Scientist: The target is large ribosomal subunit protein uL11 from Ruegeria sp.: MAKKLVGSMKLQVPAGQANPSPPVGPALGQRGINIMEFCKAFNAKTADMEPGAPCPTVITYYQDKSFTMDIKTPPASYYLKKAAKIKSGANNPSRETAGTVTAAQVKEIAEAKMKDLNANDIEAAMQIILGSARSMGIEVK

The starting antibody Fv, numbered sequentially along each chain, is: VH: QVQLVQSGAEVKKPGASVKVSCKAFGYISRPLGMHWVRQAPGQGLEWVGWILHLFGTTNYAQKFQGRVTMTRDTSISTAYMELSRLRSDDTAVYYCARNLSYDGGFAIWGQGTMVTVSS VL: DIQMTQSPSSVSASVGDRVTIACRASESIYKFFNWYQQRPGKAPQLLIYAADTLESGVPSRFSGSGSGTDFTLTINSLQPEDFATYYCQQRLTPPVTFGGGTKLEIK

Colleague: All structures and binding effects here are computed predictions, not measurements.

Scientist: Hypothetically, would heavy-chain L32V and L52F with light-chain L92I make binding worse or better?

Colleague: Far worse, by prediction. Heavy-chain L52 rests against target D48 and M49, whereas phenylalanine only grazes D48 and E50. V32 has no steady contact, and heavy-chain R30 leaves target A112 and K115. Light-chain I92 adds target A44, apparently too little to compensate.

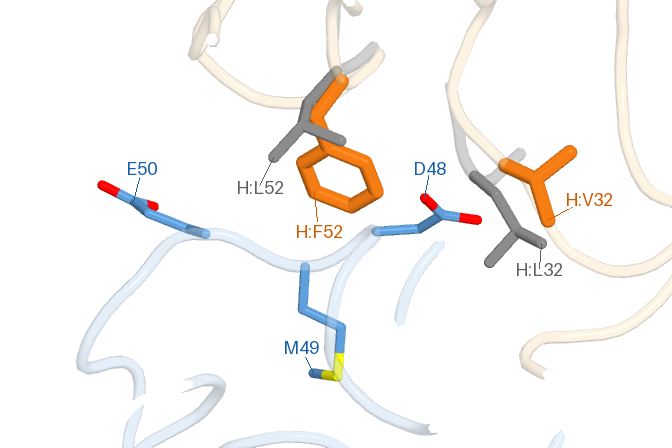
Heavy-chain L52F and L32V near target D48, M49 and E50, with old side chains gray, new ones orange and target residues blue. Each close-up shows one of several predicted models, with close polar atoms joined by dashes; the text counts only contacts that most of the models share.

Scientist: Tell me whether light-chain Y30E affects binding.

Colleague: It doesn't appear to in the model, so the start remains the incumbent. Tyrosine lies against target E37 and K40, while glutamate merely skims them, suggesting this packing contributes little.

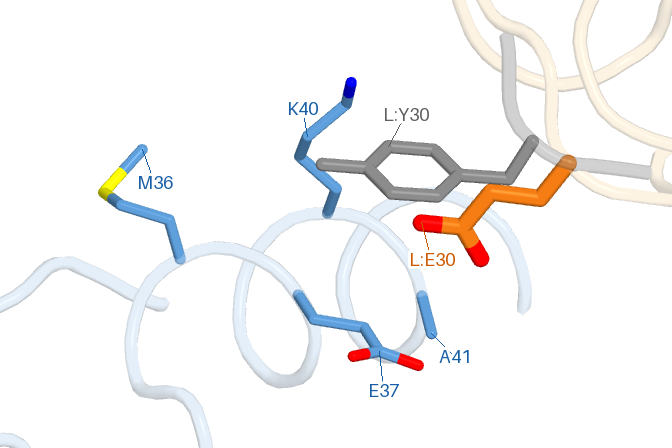
Light-chain Y30E near target E37, K40 and A41.

Scientist: Pick the word for binding with heavy-chain Y27H, G33A and H53P: stronger or weaker?

Colleague: Stronger, as predicted, and all three carry forward. In CDR-H1, A33 gains contact with target D48, plausibly filling space glycine leaves empty. H27 only brushes target E111, and position 53 still lacks steady contact. No substitution can take sole credit.

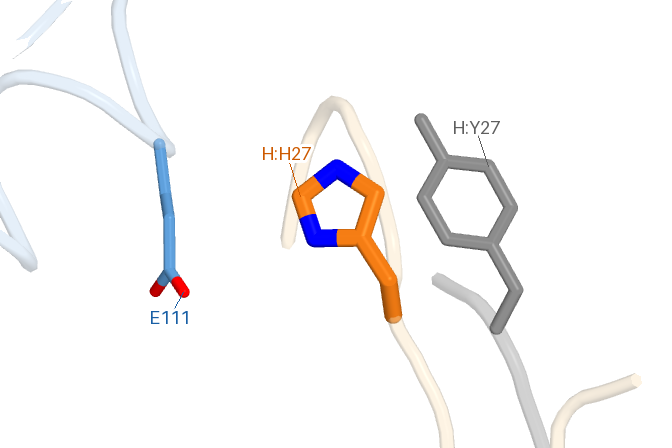
Heavy-chain Y27H near target E111.

Scientist: I'm tempted to drop the heavy-chain S29F, T57N and Y102P variant. Would I miss a better binder?

Colleague: No, predicted binding declines sharply. N57 loses threonine's hydrogen bond to target E50. In CDR-H3, Y102 spans target K45, M49 and I71, but the compact proline reaches only K45. Position 29 remains marginal.

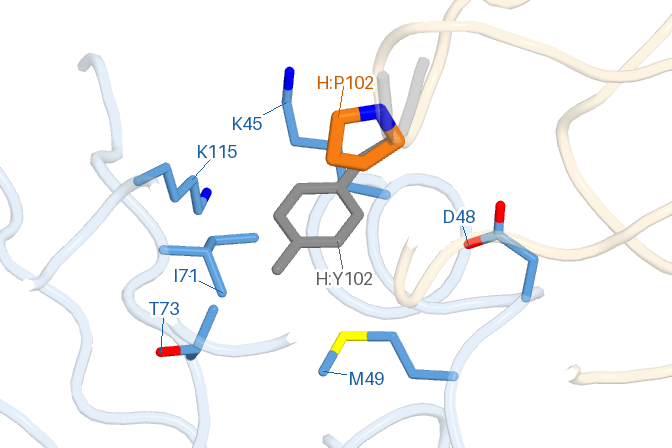
Heavy-chain Y102P near target K45, M49 and I71.

Scientist: Weaker or stronger: the binder with heavy-chain R30W, L52K and L54V?

Colleague: Weaker in the model. W30 removes a positive charge beside target K115 and spreads across M49 and I71 to T73, while K52 hydrogen-bonds to target backbone. However, the shorter V54 loses target I109, and heavy-chain T74 loses its hydrogen bond to target E108. Those losses, or the cost of burying lysine, may outweigh the gains.

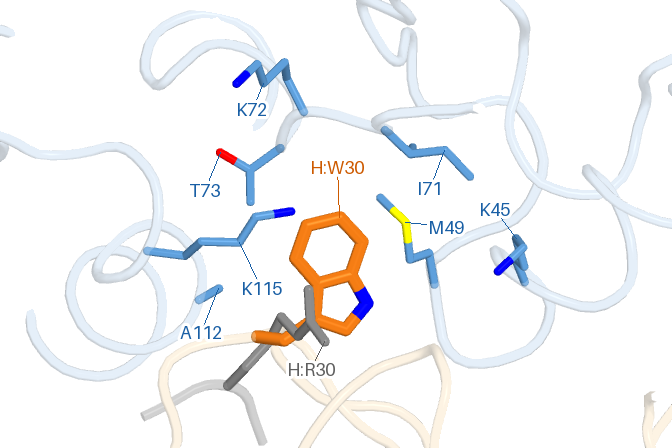
Heavy-chain R30W near target M49, I71, T73 and K115.

Scientist: Is heavy-chain L52T worse at binding than the incumbent?

Colleague: No, it is predicted to be better and becomes the incumbent. Leucine at this CDR-H2 position offers only packing, against target M49 and E50. Threonine keeps the E50 contact and adds a hydrogen bond, its hydroxyl likely suiting the acidic partner. The gain comes despite light-chain R91 losing its salt bridge to target D48.

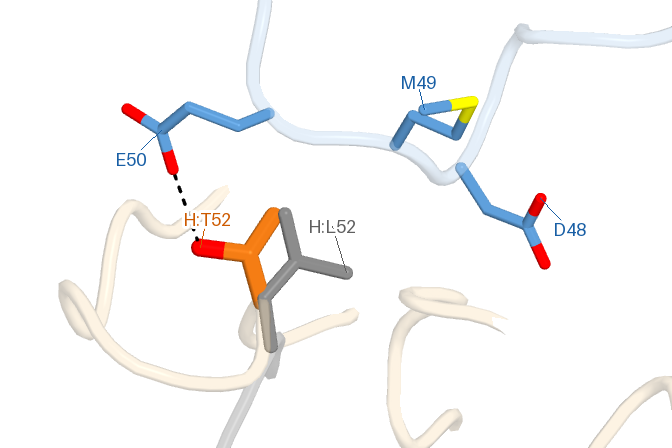
Heavy-chain L52T near target D48, M49 and E50.

Scientist: Would heavy-chain S29Y and F55W with light-chain F32L make binding worse or better?

Colleague: Far worse, computationally. Y29 and W55 keep their predecessors' partners, so the added bulk reaches nothing new. Light-chain L32 loses target A41, and heavy-chain H27, R30 and T57 also shed contacts, perhaps because larger rings displace the loops.

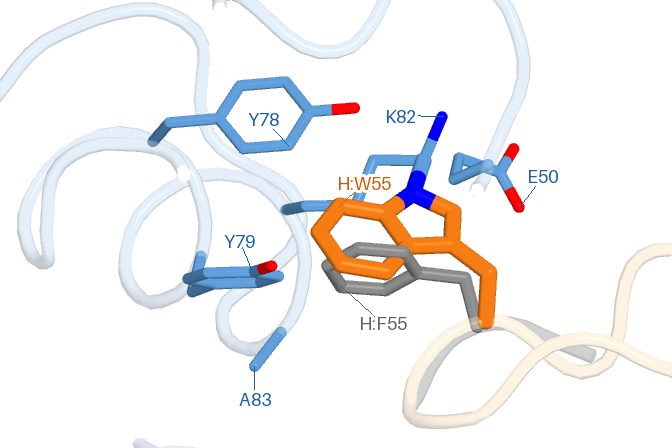
Heavy-chain F55W near target E50, Y78, Y79 and K82.

Scientist: Tell me whether heavy-chain I28W, T52H and L54I affect binding.

Colleague: They seem to: modelled binding weakens greatly. Unlike leucine, I54 misses target I109 and the backbone hydrogen bond to E108, suggesting that branching matters. Heavy-chain T74 also loses its bond to target E108. H52 bonds to the backbone of target E50, and W28 hardly engages.

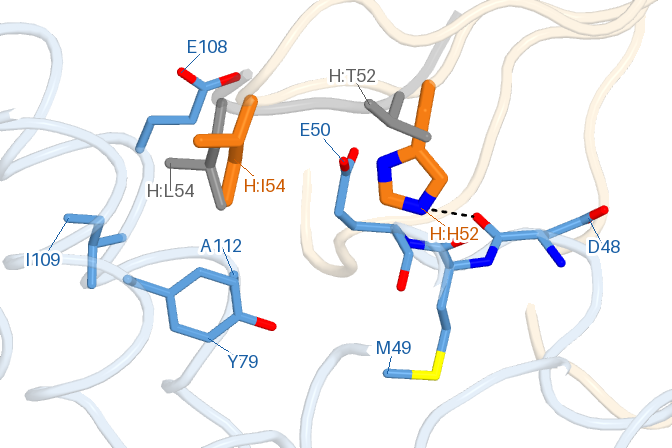
Heavy-chain L54I and T52H near target E50, Y79, E108 and I109.

Scientist: Which word fits heavy-chain R30E, W50H and T57D: stronger or weaker?

Colleague: Weaker, by prediction. D57 replaces a hydrogen bond to target E50 with a probably repulsive negative charge. H50 gives up tryptophan's packing against target D48 and P51. E30 could complement target K115, but scarcely reaches it.

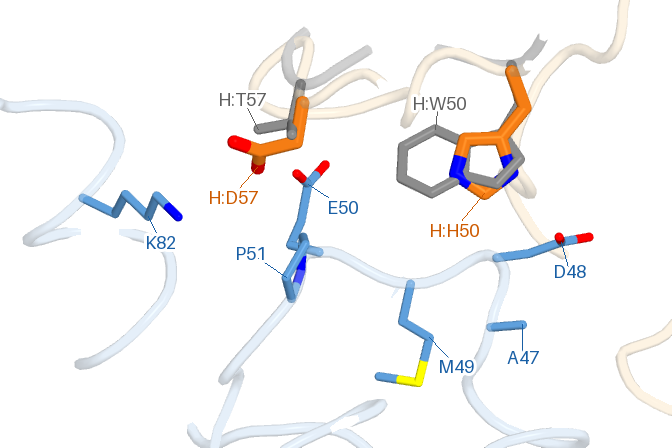
Heavy-chain T57D and W50H near target D48, E50 and P51.

Scientist: Would dropping heavy-chain N99K and D103Q with light-chain F32I mean missing a better binder?

Colleague: No, expected binding is about the same, and the incumbent stays. K99 turns a hydrogen bond with target D48 into a salt bridge and bonds to the backbone of target K45. Meanwhile, Q103 loses the K45 salt bridge and light-chain I32 loses target A41. These changes may cancel.

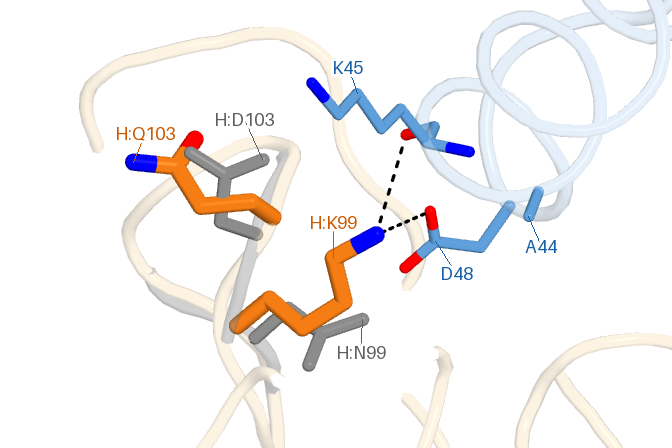
Heavy-chain N99K and D103Q near target K45 and D48.

Scientist: Weaker or stronger: heavy-chain L32D and F55M with light-chain Y30K?

Colleague: Weaker, as modelled, although light-chain K30 gains a salt bridge to target E37. Heavy-chain D32 sets an acid against target D48, which is probably unfavorable. M55 keeps phenylalanine's partners but offers target Y78 and Y79 no aromatic face.

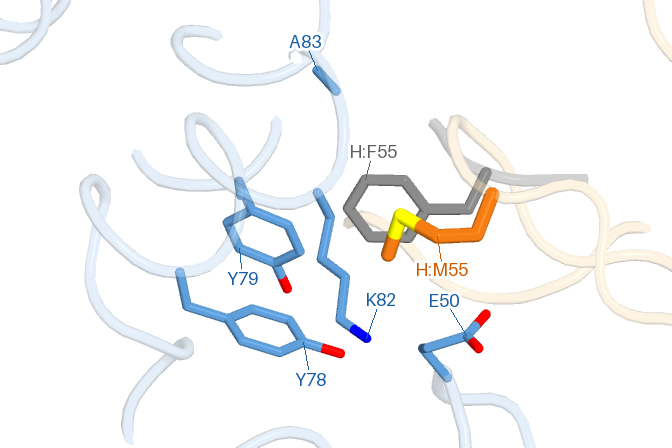
Heavy-chain F55M near target Y78, Y79 and K82.

Scientist: Is heavy-chain T52I worse at binding than the incumbent?

Colleague: Yes, it is predicted to be worse. Isoleucine branches like threonine and contacts target M49 and E50, but its side chain cannot hydrogen-bond to E50. With just one substitution, this round points to the hydroxyl's value.

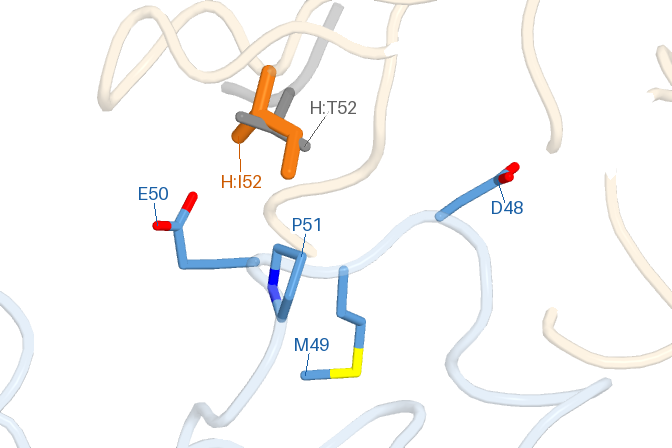
Heavy-chain T52I near target M49 and E50.

Scientist: Hypothetically, would heavy-chain I28Y and R30H with light-chain R91D make binding worse or better?

Colleague: Far worse in the prediction. Light-chain D91 loses arginine's hydrogen bond to the backbone of target A44 and may repel nearby target D48. Heavy-chain H30 gives up target K115, Y28 finds no steady partner, and L54 loses its backbone bond to target E108.

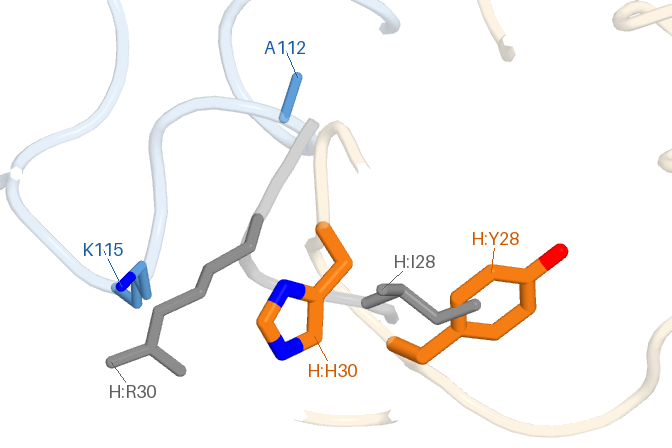
Heavy-chain R30H and I28Y near target A112 and K115.

Scientist: Tell me whether heavy-chain T52S affects binding.

Colleague: It seems to: computed binding weakens. Serine keeps the hydrogen bond to target E50 but loses the packing, while heavy-chain L54 and F55 each lose an interaction. Threonine's methyl group therefore seems to matter alongside its hydroxyl.

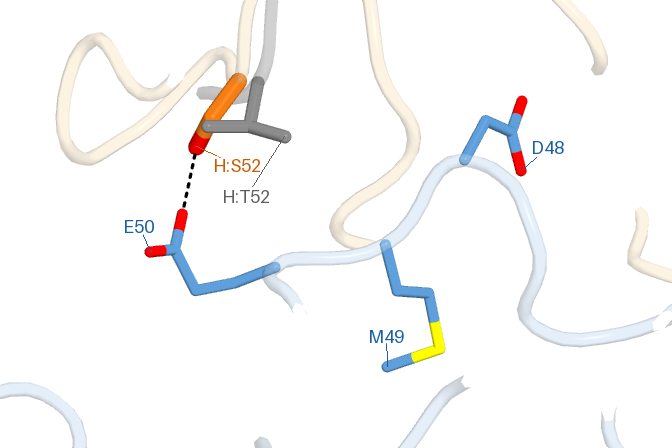
Heavy-chain T52S near target D48, M49 and E50.

Scientist: Pick the word for heavy-chain P31S, Y102P and D103S: stronger or weaker?

Colleague: Weaker, the model says. S31 loosens proline's contacts with target Y79 and A112, P102 surrenders tyrosine's broad packing, and S103 loses the salt bridge to target K45. Any of these could contribute.

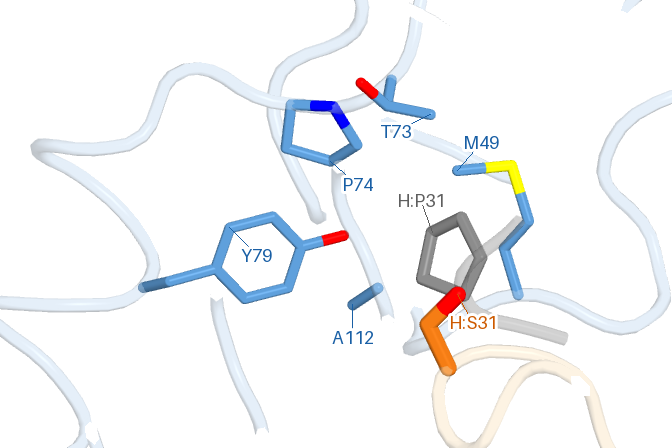
Heavy-chain P31S near target M49, Y79 and A112.

Scientist: I'm tempted to drop heavy-chain H27Y, I28R and N99R. Would I miss a better binder?

Colleague: Yes, keep all three; predicted binding improves. Where isoleucine hardly engages, R28 forms a salt bridge with target E108 and lies against E111. R99 replaces a hydrogen bond to target D48 with a salt bridge and bonds to the backbone of target K45. Lysine does likewise, but here heavy-chain D103 is retained. The restored Y27 trades target E111 and I122 for M114. Charge pairing plausibly helps, though neither arginine is tested alone.

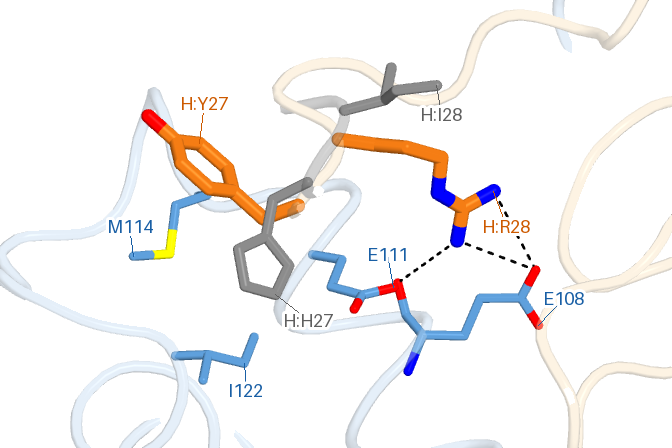
Heavy-chain I28R and H27Y near target E108, E111, M114 and I122.

Scientist: Which design ranks highest overall?

Colleague: That variant, predicted to bind far better than the start. It carries heavy-chain I28R, G33A, L52T, H53P and N99R: VH: QVQLVQSGAEVKKPGASVKVSCKAFGYRSRPLAMHWVRQAPGQGLEWVGWITPLFGTTNYAQKFQGRVTMTRDTSISTAYMELSRLRSDDTAVYYCARRLSYDGGFAIWGQGTMVTVSS VL: DIQMTQSPSSVSASVGDRVTIACRASESIYKFFNWYQQRPGKAPQLLIYAADTLESGVPSRFSGSGSGTDFTLTINSLQPEDFATYYCQQRLTPPVTFGGGTKLEIK

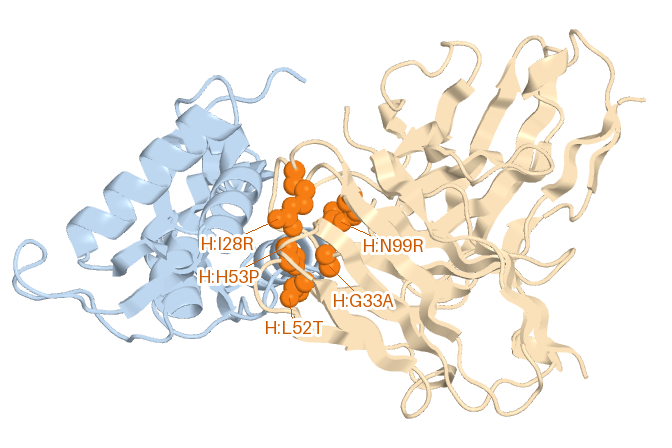
The final complex, with the target pale blue, the binder pale orange and side chains differing from the start as orange spheres.

Scientist: What does this target want from a binder?

Colleague: The predictions favor positive charges and hydrogen-bond donors facing its acids: heavy-chain R99 and H35 at target D48, heavy-chain T52 and T57 at target E50, and heavy-chain R28, R72 and T74 at target E108. Position 52 has the clearest evidence, with threonine outranking leucine, isoleucine and serine, apparently by both packing and bonding.

They also favor heavy-chain D103 opposite target K45, a small heavy-chain A33 against target D48, and hydrophobic packing from heavy-chain P31, L54 and F55 around target Y79. Heavy-chain Y102 supplies an aromatic surface for target M49 and I71, as light-chain F32 does for target A41 and A44.

They disfavor acids near target D48 and E50, proline at heavy-chain 102, and reshaping heavy-chain 54 or 55, though these cautions rest on combined substitutions.